Nanobody replacements against a Flavobacterium DUF3592 protein

The target was a DUF3592 domain-containing protein from Flavobacterium, possibly a single domain of it. The site was a patch of beta strands and adjoining loops, mixing aromatic, aliphatic and charged side chains.

Target sequence: MTGVLYLMGLKSWNNRLKEIAFIKQDFGITKGIVTKKKTYKGHSVSLQYFVEGIFYEGKDGFDKKYQNDFEEGDSITIKYSRIKPELIINQFNTNY

Starting nanobody: QVQLVESGGRLVQTGGSLRLSCAASGDTSSILAMGWFRQAPGKEREFVAAIIRILGATYYADSVAGRFTISRDNAKNTVALQMNSLKPEDTAIYYCAAYPRRKKPSSEVYWGQGTQVTVSS

Backbone model:
Amino acid sequence: MTGVLYLMGLKSWNNRLKEIAFIKQDFGITKGIVTKKKTYKGHSVSLQYFVEGIFYEGKDGFDKKYQNDFEEGDSITIKYSRIKPELIINQFNTNY
Amino acid sequence: QVQLVESGGRLVQTGGSLRLSCAASGDTSSILAMGWFRQAPGKEREFVAAIIRILGATYYADSVAGRFTISRDNAKNTVALQMNSLKPEDTAIYYCAAYPRRKKPSSEVYWGQGTQVTVSS
């Protein structure tokens, strides 16, 4: 997605809110394997998972208070969009 | 760049067991997951099972859950499918699949040539 930048932070936040609404519209639940956890200059998690035989890699944030509750290599619960399964929210992302 | 060779398919009786194997060769360091699909005559190819390289997390189709077990041999780039309590509806050509790292969701999946499993009544 490209747009006219007047506030990169605000544009990024609005895009994520649209993704979350999209997931909530029609979602499934599966497990994802944490492939990367970032706690420096942000809180993000990269995941690998399957939906109906299709392999996906996805990325999400997580609430700072859970940063010690999981590690790379762990299996965690995710909601995925049935419309666009690359869009996910993991169990430790409670800020939406 | 990746070749997949399946083995182990044969004729078995209802209720029997069978173990399939798939060996990957070539540029295997880029493979993130491996799995099995099957295709019965007159039907579309369907997902059976998959295993992710990291930690070995496994996924199964509902129709085989509890009966089939996918596993990975850490010494080689080999995955196996242990099939127990076989039914006639499990009759199909079983294909090994490998999932490379990719930039797009529509990137290629590597496929083997398939191995025939026939479950007789």

Residues are numbered sequentially along each chain, not by an antibody scheme. All structures and binding effects here are a prediction model's estimates, and none was measured.

At the start, target Phe50 and Phe55 lay against binder residues from all three CDRs, including Ala33, Ile52 and Tyr99. CDR2 also covered target Lys31 and Ile33, while CDR3 reached target Glu57. Each mutant was made from the best design so far, compared with it, and discarded unless it improved on it.

What I52L+Y59F+Y99Q produced was weaker predicted binding. The model could not place this mutant reliably. In CDR2, Ile52 had touched target Gln48, Phe50 and Phe55, and Tyr59 had hydrogen-bonded to the backbone of target Lys31. In CDR3, Tyr99 had met both phenylalanines and bonded to the backbone of target Gly53. Removing a hydroxyl and a ring while reshaping residue 52 offered several possible causes.

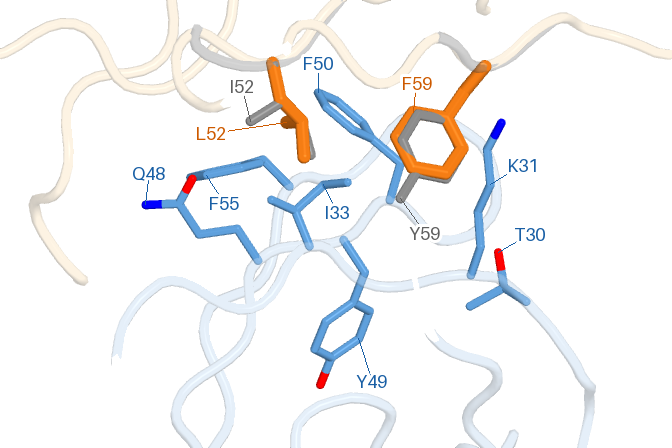
Y59F and I52L laid onto the earlier pose near target Lys31, Phe50 and Phe55, with old side chains gray, new ones orange and target residues blue. The close-ups each come from a single predicted structure, whose polar contacts are dashed; some don't hold up in repeat predictions, and the text doesn't count them.

For A33I+A57V+T58N, the computed call was that binding went down. No dependable pose emerged. Ala33 in CDR1 had sat against target Phe50 and Phe55, Ala57 in CDR2 against target Ile33, and Thr58 had made a backbone hydrogen bond to target Lys31. Branched side chains may have crowded the alanine sites, though no replacement could be singled out.

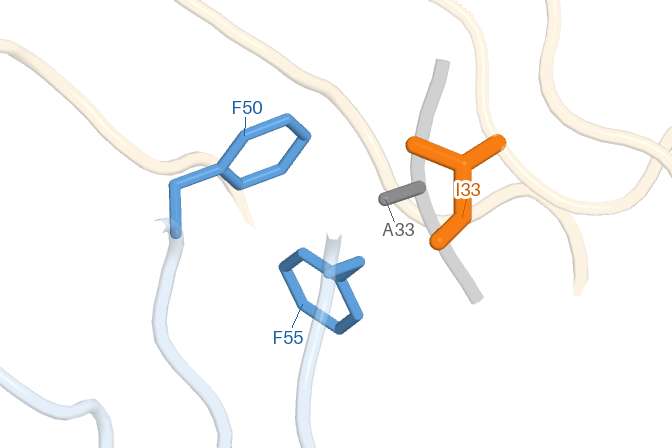
A33I beside target Phe50 and Phe55.

From what the model said, I54K+R102P likely enhanced binding greatly. In CDR3, Arg102 had hydrogen-bonded to the backbone of target Phe55. Proline instead lay along target Phe55, Tyr56 and Glu57, and binder Arg101 settled closer against Glu57. In CDR2, Lys54 only grazed target Ile33 and Thr35, where isoleucine had rested. Proline's ring may have stiffened the loop while supplying contact surface, but the two replacements were not separated. Both were carried forward.

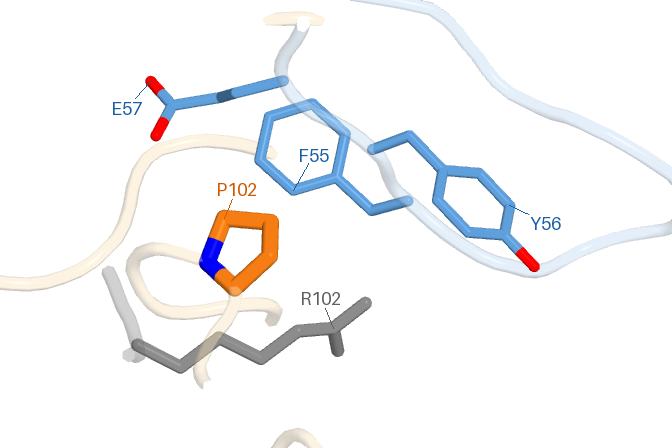
R102P with target Phe55, Tyr56 and Glu57, the old binder laid onto the new pose.

The binder bearing I52V+K104S was predicted to stick far worse than the best design so far. Ile52 had spanned target Ile33, Gln48, Phe50 and Phe55, whereas valine, one carbon smaller, kept only Ile33. Binder Arg101 also eased away from target Glu57. Residue 104 in CDR3 had no lasting contact in either form, which made valine the likelier cause.

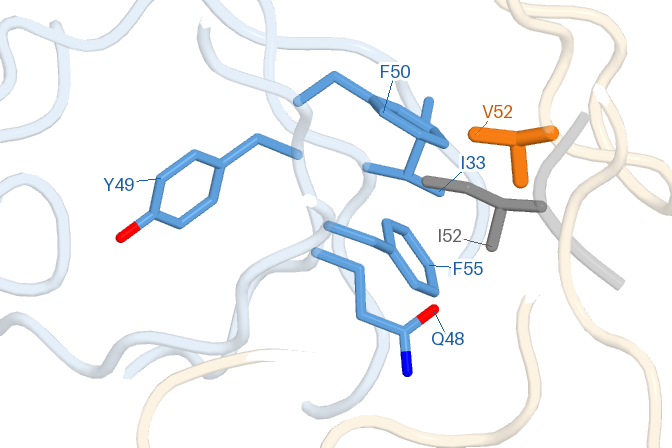
I52V among target Ile33, Gln48, Phe50 and Phe55.

The model estimated that K103S diminished binding. Neither lysine nor serine held a steady contact at this CDR3 position. Farther along the loop, Pro105 gained contact with target Glu86, Ser106 met target Tyr56, and Ser107 formed a backbone hydrogen bond with target Phe55. These added contacts did not explain the decline.

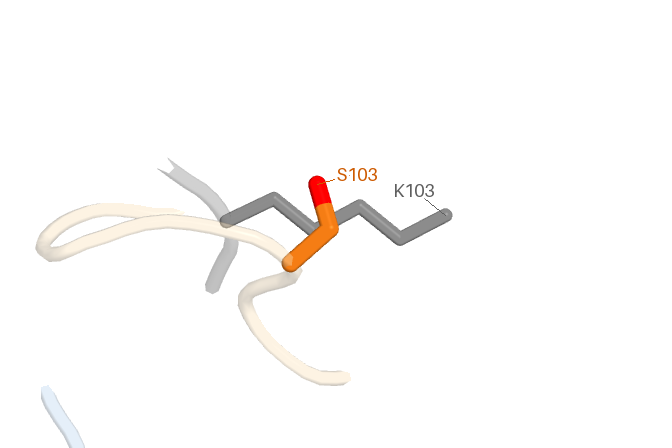
K103S, with no target residue close enough to be drawn.

With L55Q+P102E, the binder was expected to hold the target much less strongly. Leu55 in CDR2 had touched target Ile33 and Gly73, and glutamine kept only Ile33. Glu102 retained none of proline's contacts, and binder Arg101 lost its salt bridge to target Glu57. A new carboxylate near Glu57 may have been repelled, although the more polar residue 55 could also have contributed.

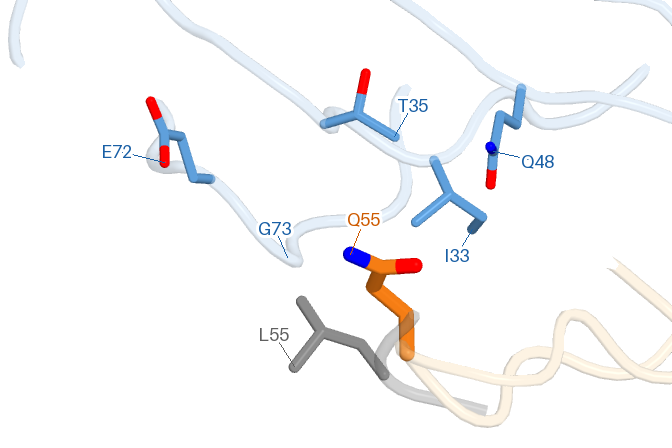
L55Q near target Ile33, Glu72 and Gly73.

K54V+Y59I produced much weaker binding in the prediction. Val54 gained contact with target Ile33, but binder Leu55 lost it. Ile59 kept only target Phe50, giving up tyrosine's contacts with target Lys31 and Tyr49 and its hydrogen bond to the Lys31 backbone. Isoleucine lacks both the reach and the hydroxyl of tyrosine, so position 59 was the more plausible culprit.

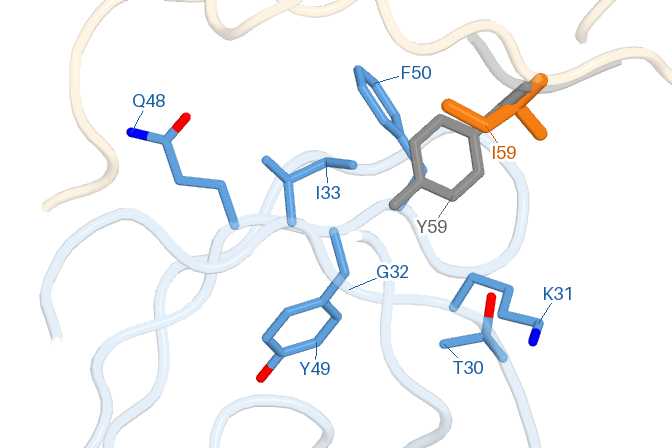
Y59I beside target Lys31, Tyr49 and Phe50.

The call for A50M+I52L was a steep fall in predicted binding. The mutant found no trustworthy placement. Both CDR2 positions had touched target Phe50, and methionine needs much more room than alanine, while leucine branches farther from the backbone than isoleucine. Either could have spoiled a close fit around that ring.

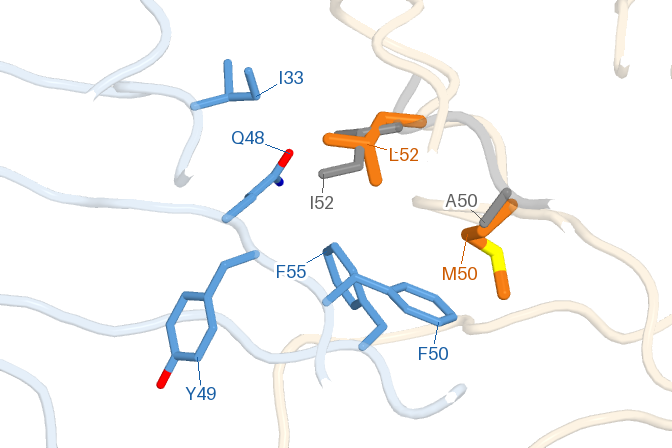
I52L and A50M near target Ile33, Phe50 and Phe55.

According to the model, L32Q+R101K likely had little effect on binding. In CDR1, Gln32 preserved leucine's contact with target Phe55, and its amide added a hydrogen bond to target Gln48. Lys101 kept the salt bridge to target Glu57 but lost arginine's close packing there. Binder residues 105 to 107 gained the same contacts seen with K103S. Gains and losses may have cancelled, and neither replacement was kept.

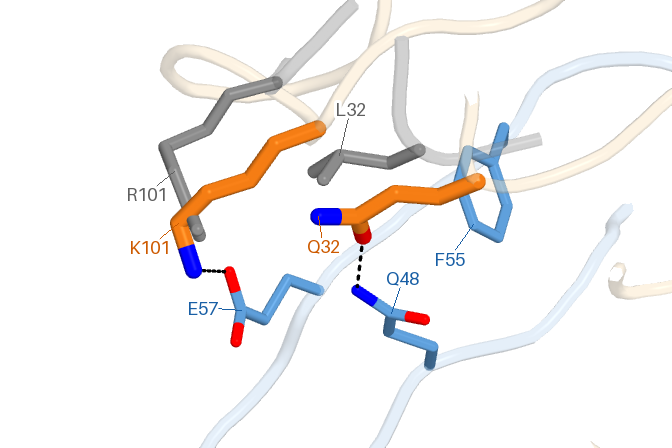
L32Q and R101K with target Gln48, Phe55 and Glu57.

The binder bearing K54L stuck about as well as the best design so far, by the model's estimate. Lysine had only brushed target Ile33 and Thr35, and leucine made no persistent contact. Exchanging a charge for a hydrophobic group mattered little, suggesting that this position carried little of the interface.

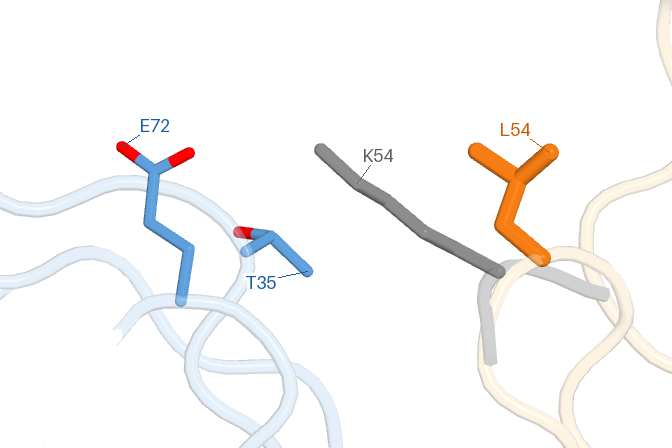
K54L near target Thr35 and Glu72.

The model estimated that A33S+A57V sharply diminished binding. It gave no reliable pose. Serine put a hydroxyl where binder Ala33 had faced target Phe50 and Phe55, a setting likely to suit it poorly. Valine again added a branch where Ala57 had met target Ile33, so the blame could not be assigned.

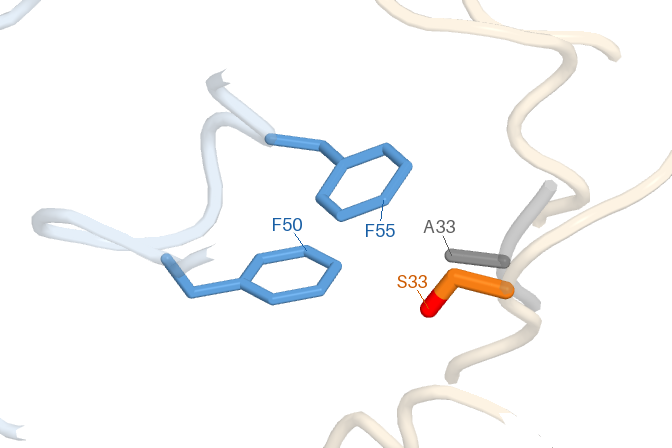
A33S beside target Phe50 and Phe55.

Given I52V alone, the binder was predicted to hold much less strongly. Valine barely reached target Gln48, Phe50 and Phe55, all of which isoleucine had contacted well. This replacement was therefore enough to account for the earlier I52V+K104S result. Isoleucine's extra carbon probably filled space between these target side chains.

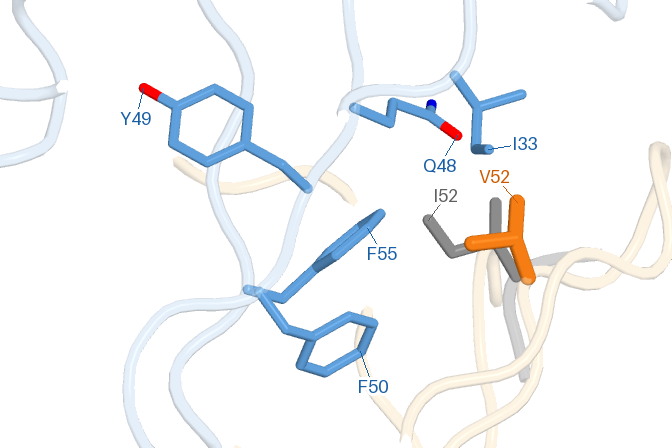
I52V alone, with target Ile33, Gln48, Phe50 and Phe55.

What L32D+Y59Q+Y99D produced was far weaker modelled binding. The mutant's position on the target was uncertain. Binder Leu32 and Tyr99 had both touched target Phe55, and Tyr59 and Tyr99 had both touched target Phe50. Removing two rings and introducing two negative charges probably suited this nonpolar surface badly, although the individual costs were unknown.

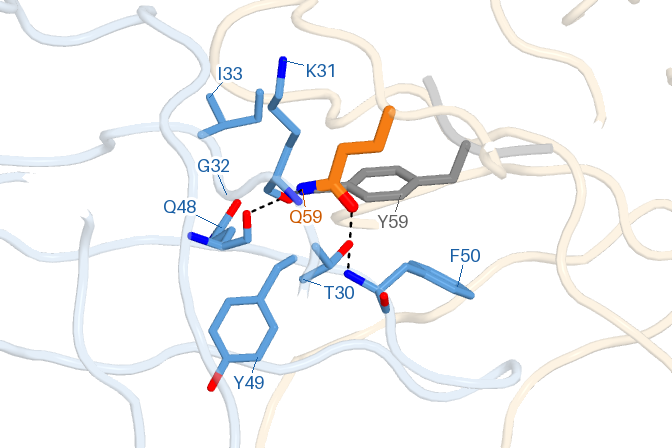
Y59Q near target Lys31, Tyr49 and Phe50.

For A57L, the computed call was that binding stayed essentially flat. Alanine had touched only target Ile33, while leucine also reached target Lys31 and Gly32. There was evidently room for a longer side chain, but the added contact brought no clear benefit and alanine stayed.

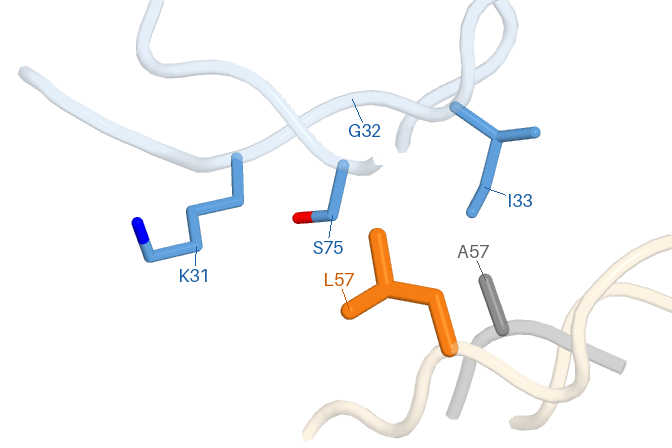
A57L alongside target Lys31, Gly32 and Ile33.

From what the model said, A50L+K54Y+P102Q likely diminished binding severely. No convincing pose was found. Leucine added bulk where binder Ala50 had met target Phe50, and glutamine removed the proline ring that had lain along target Phe55, Tyr56 and Glu57. Both seemed likelier causes than tyrosine at the lightly engaged position 54, but none was isolated.

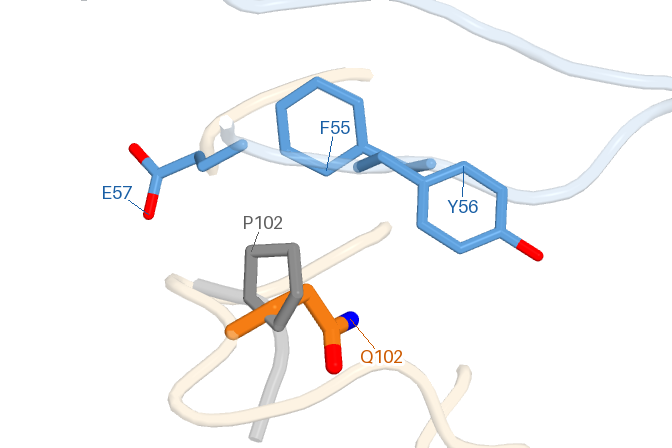
P102Q laid onto the earlier pose, with target Phe55, Tyr56 and Glu57.

The binder bearing L32Q+K103S+P105S was predicted to stick better than the best design so far. Gln32 again hydrogen-bonded to target Gln48 while touching target Phe55. Ser103, unlike the lysine before it, made a backbone-to-backbone hydrogen bond with Phe55. Residue 105 had no steady contact before or after, and binder Arg101 lost its packing and salt bridge with target Glu57.

K103S alone had fared worse and L32Q had been part of a neutral pair, so the gain apparently depended on context. Removing Pro105 may have let CDR3 settle differently. All three replacements were carried forward.

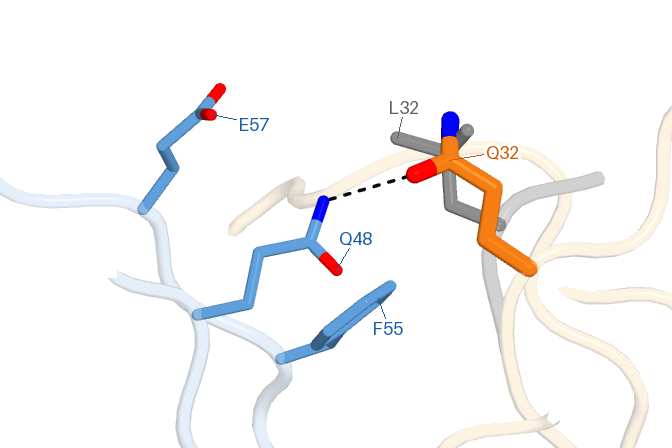
L32Q with target Gln48, Phe55 and Glu57.

The model estimated that A33M greatly diminished binding. Methionine still touched target Phe50 and Phe55, as alanine had, but its neighbors shifted. Binder Ile52 lost Phe50, and framework Phe47 moved from target Glu52 and Gly53 onto Phe50. The larger side chain probably wedged the surfaces out of register.

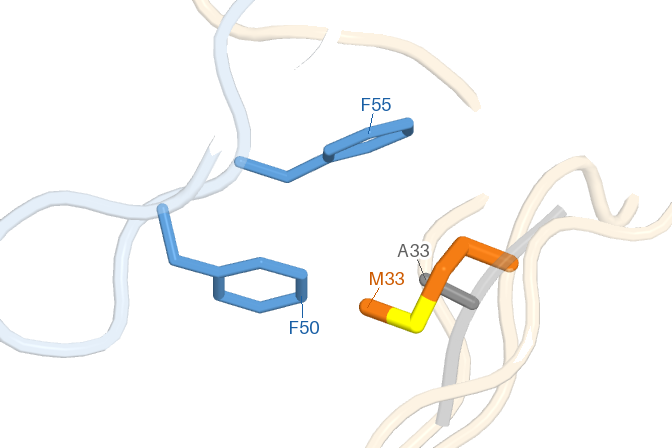
A33M against target Phe50 and Phe55.

With A57L introduced into the newer design, the binder was expected to hold about as strongly. Leucine extended beyond target Ile33 to Lys31, Gly32 and Ser75, while binder Tyr59 lost its packing against Lys31. Once again a wider footprint gave no clear advantage, and the replacement was dropped.

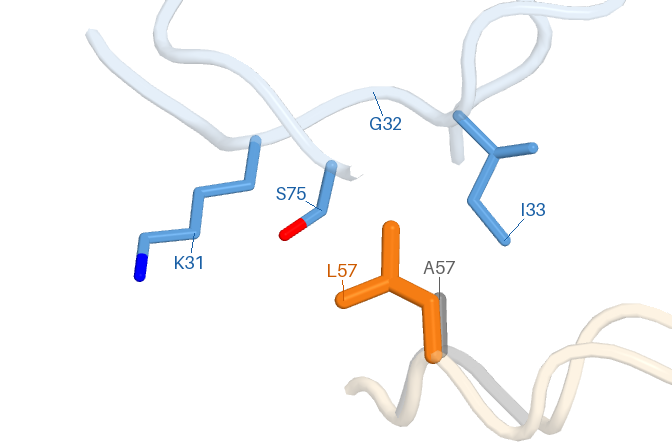
A57L with target Lys31, Gly32, Ile33 and Ser75.

What L55F produced was tighter predicted binding. The new CDR2 ring kept leucine's contacts with target Ile33 and Gly73 and added target Glu72. Binder Ile52 gained target Tyr49 and Lys54 settled against target Thr35, although Lys104 lost a salt bridge to target Glu86. A broad ring probably covered the surface beside the glycine better than leucine had. This replacement was kept.

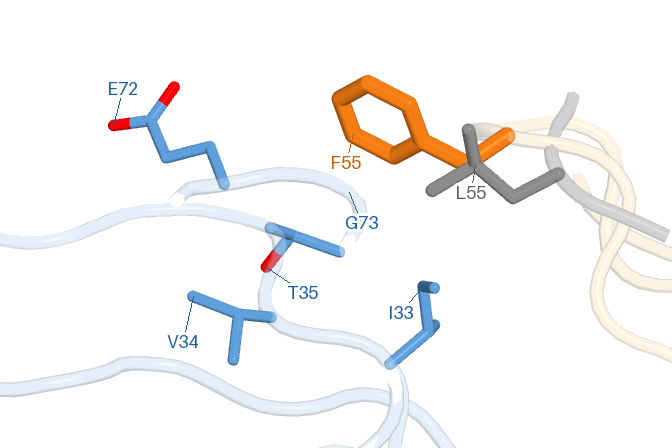
L55F near target Ile33, Glu72 and Gly73.

The best design overall carried L32Q+I54K+L55F+R102P+K103S+P105S. It was predicted to bind far better than the starting nanobody, with a confidently modelled interface.

Final nanobody: QVQLVESGGRLVQTGGSLRLSCAASGDTSSIQAMGWFRQAPGKEREFVAAIIRKFGATYYADSVAGRFTISRDNAKNTVALQMNSLKPEDTAIYYCAAYPRPSKSSSEVYWGQGTQVTVSS

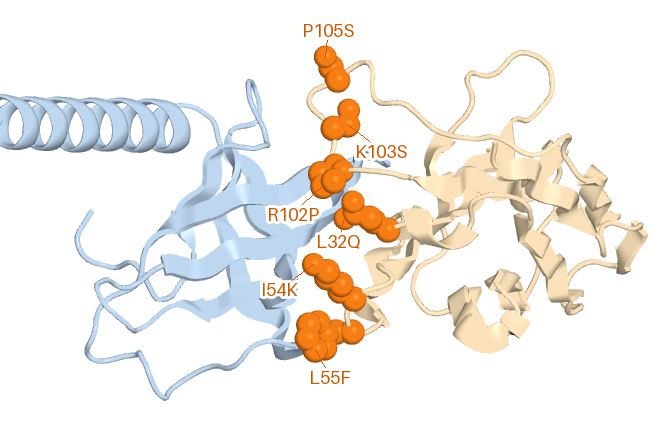
The whole final complex, with the target pale blue, the binder pale orange and side chains that differ from the start as orange spheres.

The predictions favored a close, mostly nonpolar fit around target Phe50 and Phe55. On the binder, that meant isoleucine at 52 and alanine at 33, the positions with the clearest evidence from single replacements. Alanine at 50 and tyrosines at 59 and 99, which combined ring contact with hydrogen bonds to the target backbone, also appeared worth preserving, though they were changed only in combinations.

Around that center, the model favored phenylalanine at binder position 55 over target Ile33 and Gly73, and proline at 102 along target Phe55 to Glu57. Gln32 and Ser103 supplied hydrogen bonds to target Gln48 and the Phe55 backbone, but helped only as a set with Ser105. Binder positions 54 and 57 tolerated leucine, and the salt bridge to target Glu57 was dispensable in the improved loop.

The predictions argued against enlarging binder residue 33 or shortening residue 52. Less directly, they also disfavored bulk at 50, valine at 57, and acidic side chains facing the target's phenylalanines or Glu57. Extra contacts alone did not reliably improve predicted binding.